A methionine on one strand of the target, an EthD family reductase from Spongiibacter, lies at the heart of a greasy patch beside a helical stretch with several polar side chains. A 94-residue minibinder covers both surfaces. All structures and binding outcomes here come from computation rather than measurement.

Target sequence: MIKVSITYKNKEGGKFDHQYYAEQHLPMIKSLLGEACLKYEIDKGVSGPAPGSEPGVIAACHIYSPSQQAFMTAFSSVQKEILADVKNYTDISPAMQINEVVQG

Starting binder: GVEIYLFELNEFEKDGEKYASFMVSVPGEKPVGLIMNVPKSKPDIEFDLNKEASEEDKEYIRDVLKENGAGEKLKKILKAIDDGESPFAYKISN

Computed backbone of the complex, before any changes:
């Protein structure tokens, strides 16, 4: 089982609509990916490590998939729809990372 | 044309060579997604595709990348990454 992490860095002047992301974007992704998305998690950044500091990552999601190949194949079929929706919630470029779930 | 995208993943080092890893995404009736490891010293000539992919899919991806001039585009993409410009997706199809 793998986990795809999509993170958005806290960026001065950057915009992020957390409600749209959680209520529209991720449900759309779940629907489009079907069985390639076992579940997902959505994070809103709260703080960095120093007292009163802003979070380094303001938003993230984690998509769980049976395998890297299952994810990549399903994503490739629907990438256009996913990418076209990004402008509706953010102008920040995400970072993507694929992880093996070692324990969970 | 086919819309081909590269999604930046990570960098790693093997035998003194630095690599940039990408998810390659090609949509269509038979969508293909693969991991491509690009040596940063020679980004235009060698594509190390993940061995778990079928040989049919690997051959398809190599052909599509060559037809779209991926070598020159990869040089520009790696420079943009090194310059701190890291978009979510890099379109490499013409």

That methionine is the target's Met96, and its hydrophobic neighbours include Met72, Phe75 and Leu83. Mutations always refer to the binder. Each variant is made from the current lead, at first the starting binder, and compared with it.

Problem: What do E8Y, in the first strand, and K51E, in a loop, do together?

Solution: Predicted binding is essentially unchanged, so the current lead stays. Tyr8 only grazes the target's Met96, as Glu8 does, and residue 51 makes no lasting contact with either charge.

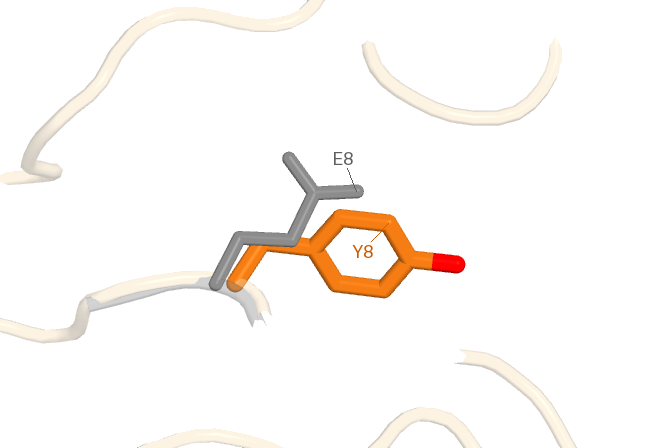
E8Y, with no target residue near enough to draw; close-ups show old side chains in gray, new ones in orange and target residues in blue. Dashes in these pictures mark polar contacts in a single prediction; the text goes by what most predictions agree on, which may be fewer bonds.

Problem: How does the first strand respond to F7L with E8D?

Solution: The pair is predicted to diminish binding, and the variant cannot be placed reliably. The binder's Phe7 spans the target's Phe75, Leu83 and Met96, which a smaller leucine may fail to do. Aspartate also suits strands poorly, so either mutation could contribute.

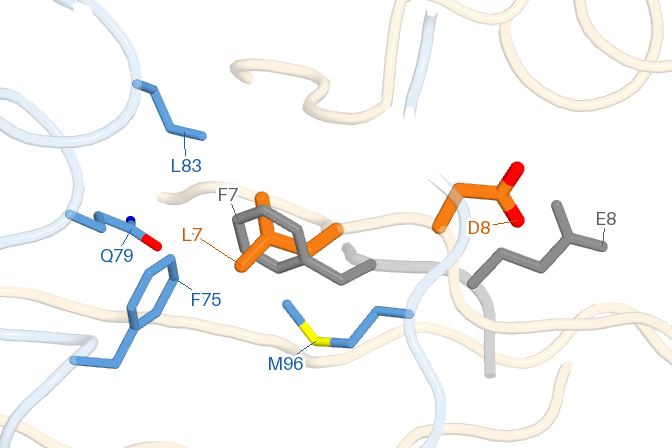
F7L and E8D near the target's Phe75, Gln79, Leu83 and Met96.

Problem: What follows from V32F and G33K in the third strand?

Solution: The predicted effect is strongly negative, with no trustworthy model of the complex. In the current lead, Val32 and Gly33 form backbone hydrogen bonds to the target's Ser76 and Gln69. Such bonds need a close approach, which bulkier side chains plausibly obstruct.

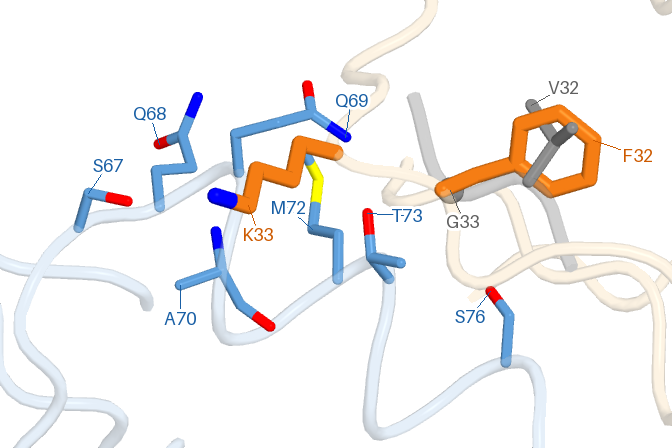
V32F and G33K, laid onto the earlier design's pose, near the target's Gln69, Met72 and Ser76.

Problem: What if F7L and E8D are joined by the loop mutation P31I?

Solution: This variant is predicted to bind much more weakly, and its placement is uncertain. It fares worse than F7L and E8D alone, suggesting an added cost from P31I. The binder's Pro31 rests against the target's Ser76 and Ser77, a small polar surface that may accommodate branched isoleucine poorly.

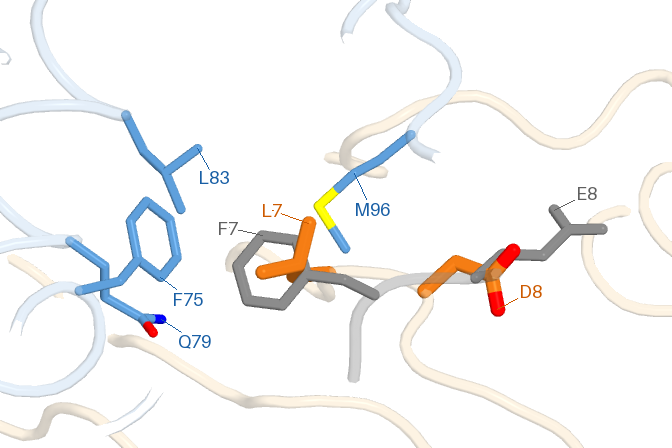
F7L and E8D beside the target's Phe75, Gln79, Leu83 and Met96.

Problem: What is the effect of E3K in the first strand with A89I in the fourth?

Solution: Predicted binding is reduced. Lys3 loses Glu3's backbone hydrogen bond to the target's Gln79, and its positive charge may be unwelcome near the target's Lys80. Ile89 leans on the target's Leu83, which alanine only brushes, but the binder's Phe88 loses that same contact, making this more of an exchange than a gain.

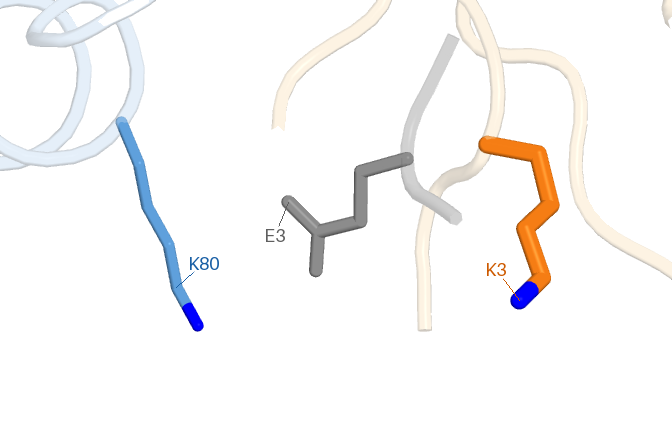
E3K near the target's Lys80.

Problem: How does E8A fare alongside S25E in the second strand?

Solution: Together they are expected to reduce affinity, and no dependable binding pose emerges. The binder's Ser25 hydrogen bonds to the target's Ser76 and Gln79, and a longer, charged glutamate may not fit there. Residue 8 is peripheral, making S25E the likelier cause.

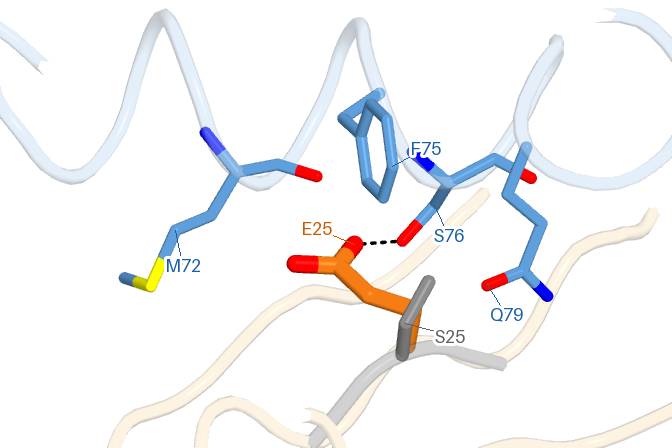
S25E among the target's Met72, Phe75, Ser76 and Gln79.

Problem: What happens when E8Y is paired with P27Q in the second strand?

Solution: Predicted binding is greatly improved, and this variant becomes the current lead. Pro27 touches only the target's Gln79. Gln27 lies along target residues Ser76 to Gln79 and hydrogen bonds to Glu81 and the backbone of Ser77, Gln79 and Lys80. An amide that both donates and accepts bonds suits this polar stretch.

The binder's Ser25 trades its bond to the target's Ser76 for a backbone bond to Gln79, and the binder's Phe88 reaches the target's Ile6. Tyr8 remains marginal and is part of an earlier neutral variant, so P27Q probably drives the gain.

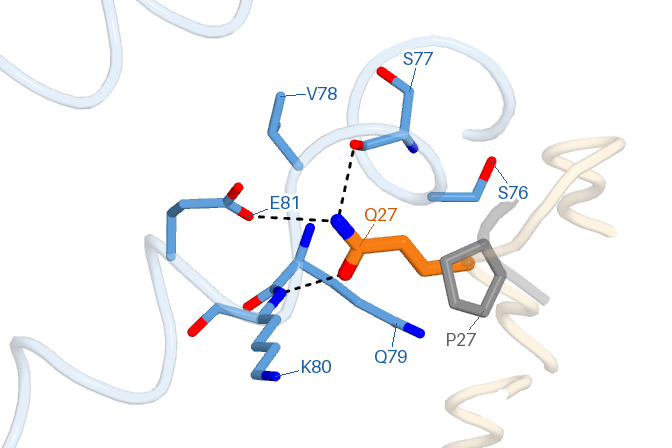
P27Q beside target residues Ser76 through Glu81.

Problem: What comes of two loop glutamates, K51E and S86E?

Solution: Predicted affinity holds about level, and neither mutation is kept. Whereas Ser86 only skims the target's Ser93, Glu86 makes a backbone hydrogen bond to it and a salt bridge with the target's Lys9. However, the binder's Ala89 loses contact with the target's Leu83, and Glu51 stays unengaged. An exposed salt bridge often gains little, since water already satisfies both charges.

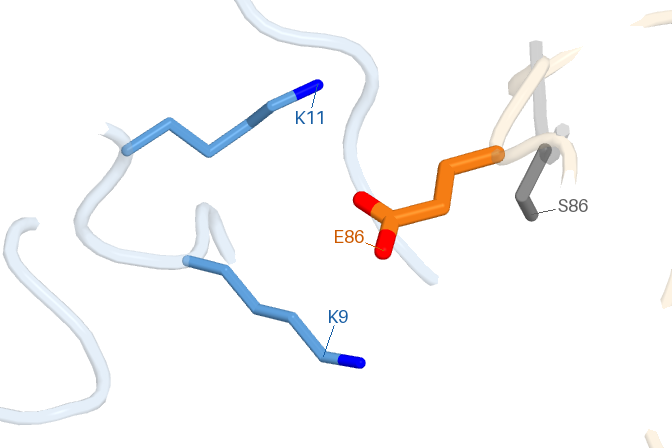
S86E near the target's Lys9 and Lys11.

Problem: How do the loop mutations P31S, L49F and S86E work in combination?

Solution: They are predicted to boost binding, and all three join E8Y and P27Q in the current lead. Ser31 meets the target's Ser76 and Ser77 as proline does, with a small, polar side chain that may suit them. Glu86 makes its backbone bond to the target's Ser93 without the salt bridge, and residue 49 has no stable contact before or after.

The binder's Gln27 loses its bond to the backbone of the target's Gln79, and Ala89 leaves the target's Leu83. These contacts do not explain the gain, and no single mutation can be credited.

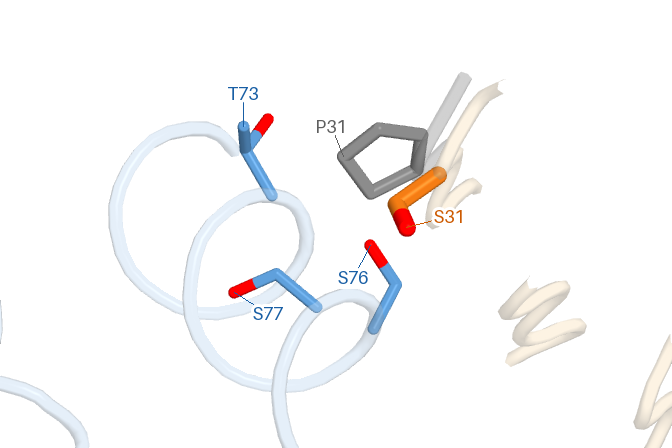
P31S near the target's Thr73, Ser76 and Ser77.

Problem: Where do Q27L, G33N and E86Y take the design?

Solution: Predicted binding is sharply reduced, and the complex cannot be modelled with confidence. Leucine's side chain cannot reproduce Gln27's hydrogen bonds to the target's Ser77, Lys80 and Glu81. Asn33 may crowd the approach to the target's Gln69, and Tyr86 may disturb the bond to its Ser93. Their shares cannot be separated.

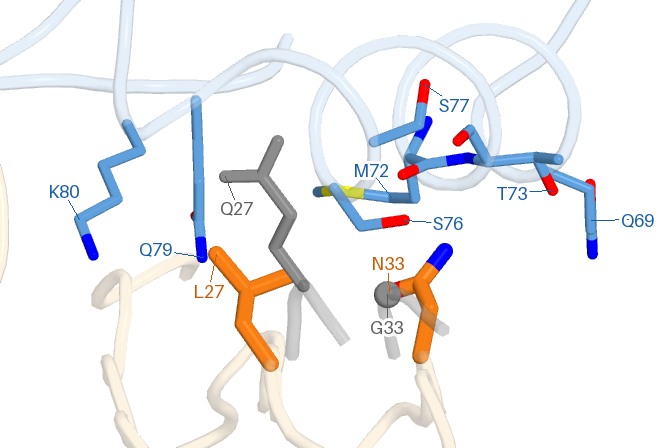
Q27L and G33N near target residues including Gln69, Met72, Ser77 and Lys80.

Problem: What results from F7V and M23A in the first two strands?

Solution: The variant is predicted to bind far more weakly. Of Phe7's three target partners, Val7 keeps only Met96. Met23 reaches the target's Phe71, Met72, Phe75 and Met96, whereas Ala23 reaches only Met72. The binder's Gln27 also loses much of its packing, and new contacts from Tyr5 and Ser25 do not compensate. Shrinking both side chains probably hollows out the interface's hydrophobic core.

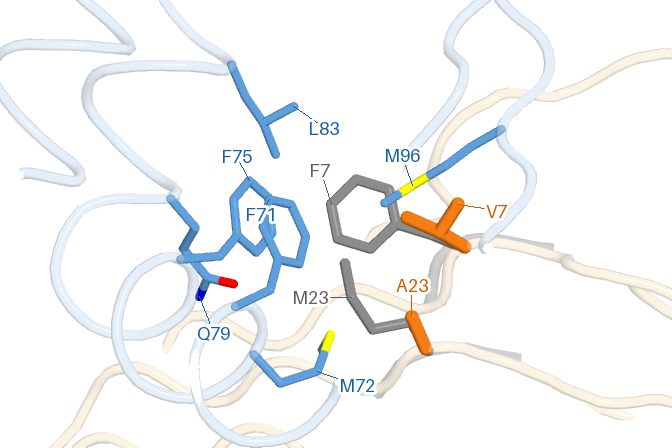
F7V and M23A facing the target's Phe71, Met72, Phe75, Leu83 and Met96.

Problem: What about L34Y in the third strand, with E86F and F88S in a loop?

Solution: The predicted effect is negative. Phe88 covers the target's Pro94 and Met96, while Ser88 keeps Pro94, bonding to its backbone, but abandons Met96. Phe86 loses the bond to the target's Ser93 and merely brushes Ala95. The binder's Tyr34 and Glu52 settle against the target's Gln69, apparently too little to offset those losses.

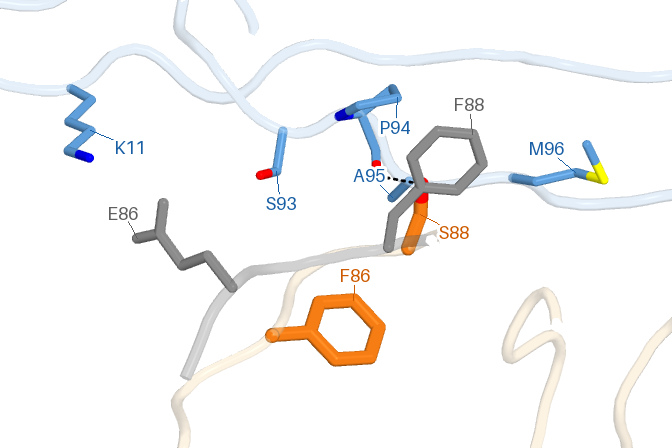
E86F and F88S near the target's Lys11, Ser93, Pro94, Ala95 and Met96.

Problem: How does the third strand take G33A with I35T?

Solution: These mutations are expected to reduce affinity. Ala33 keeps the backbone bond to the target's Gln69 and adds contact with Met72. Thr35, smaller and more polar than isoleucine, retains the target's Met72 but loses Gln68. Lost packing at 35 or crowding at 33 could be responsible.

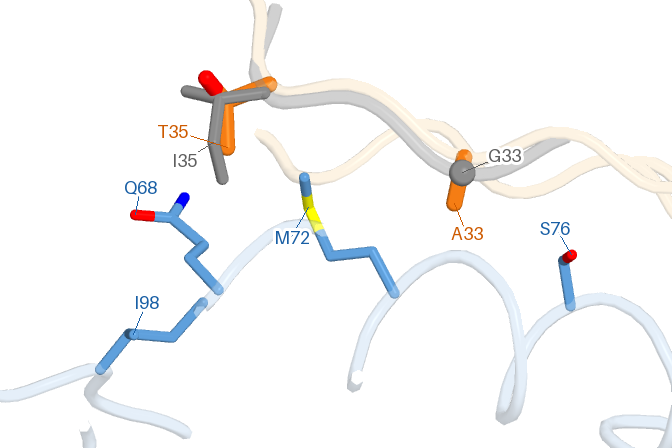
G33A and I35T beside the target's Gln68, Met72, Ser76 and Ile98.

Problem: And G33V with its neighbour L34A?

Solution: The pair is predicted to diminish binding greatly. Val33 presses against the target's Met72 and Ser76 but loses the bond to Gln69, while residue 34 remains marginal. The binder's Glu3 and Ser25 lose their backbone bonds to the target's Gln79, and Met23 loses the target's Phe71. New contacts, including a salt bridge from Glu3 to the target's Lys80, suggest that valine wedges the binder into a shifted position.

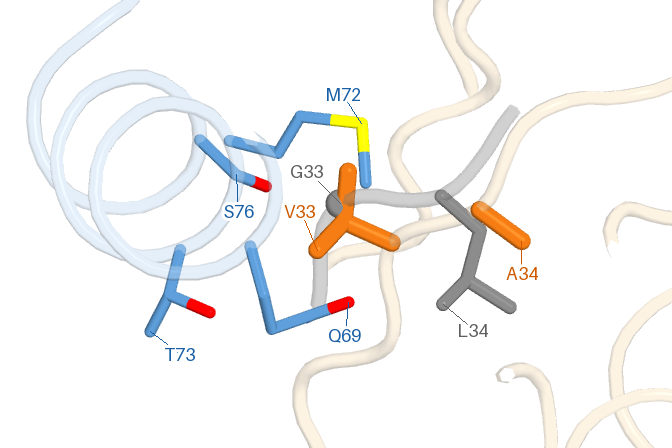
G33V and L34A near the target's Gln69, Met72, Thr73 and Ser76.

Problem: What changes when G33A accompanies E3D and L9V in the first strand?

Solution: Predicted binding is reduced. Asp3 preserves the backbone bond to the target's Gln79, but Val9 hardly reaches Met96 and misses Ile98, both covered by the longer leucine. Ala33 again meets the target's Met72. The binder's Met23 loses the target's Phe71, while Glu86 gains contact with the target's Lys9. Thinner hydrophobic coverage is a plausible cause.

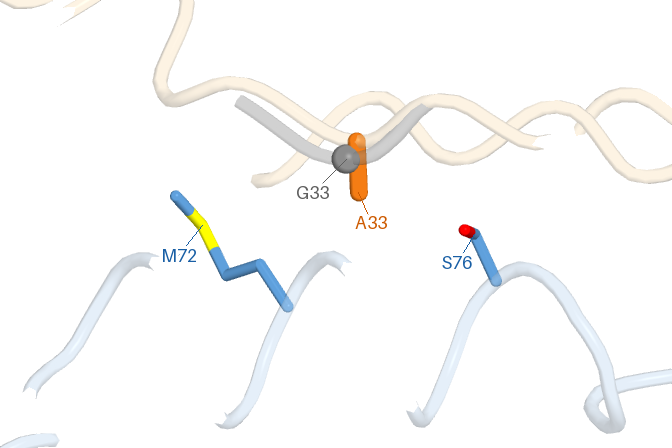
G33A near the target's Met72 and Ser76.

Problem: What does G33A do alongside Y5E in the first strand and E86S in a loop?

Solution: This variant is predicted to bind more weakly. Glu5 still touches the target's Leu83, but offers that greasy side chain a charge in place of an aromatic ring. Ser86 loses the bond to the target's Ser93. Ala33 keeps its bond to the target's Gln69 and touches Met72; it is suspect in all three of its variants, though never tested alone.

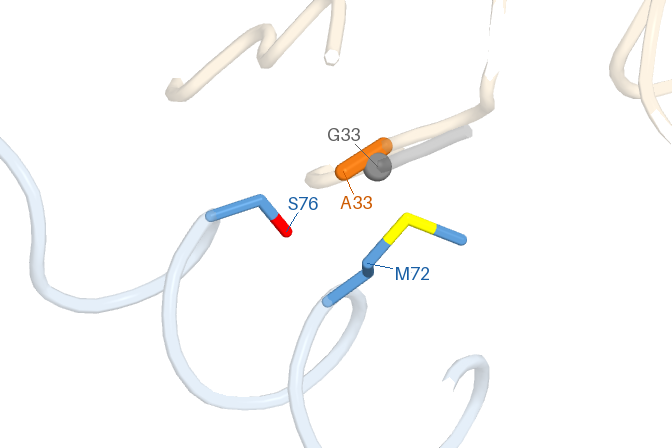
G33A beside the target's Met72 and Ser76.

The best design overall carries E8Y, P27Q, P31S, L49F and S86E. It is predicted to bind far more tightly than the starting binder, with a confidently modelled interface.

Final binder: GVEIYLFYLNEFEKDGEKYASFMVSVQGEKSVGLIMNVPKSKPDIEFDFNKEASEEDKEYIRDVLKENGAGEKLKKILKAIDDGEEPFAYKISN

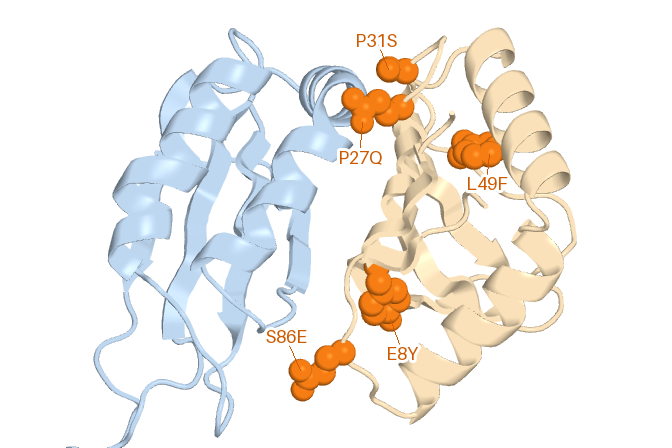
The final complex, with the target pale blue, the binder pale orange and side chains that differ from the start as orange spheres.

For this target, the predictions favor large hydrophobic side chains over the patch around Met96. The binder's Phe7 and Met23 form the core, flanked by Tyr5, Leu9, Ile35 and Phe88. Along the target's polar stretch from Ser76 to Glu81, they favor glutamine at binder position 27, the best-supported gain, and small residues such as serine at 25 and 31. Backbone bonds from the binder's Glu3, Val32, Gly33 and Glu86 complete the interface.

The predictions argue against shrinking the hydrophobic residues, placing lysine at 3 or glutamate at 25, and replacing Gly33, since every variant that does so fares worse, albeit with other mutations present. An added contact or salt bridge appears to be worth little when it costs core packing or backbone hydrogen bonds.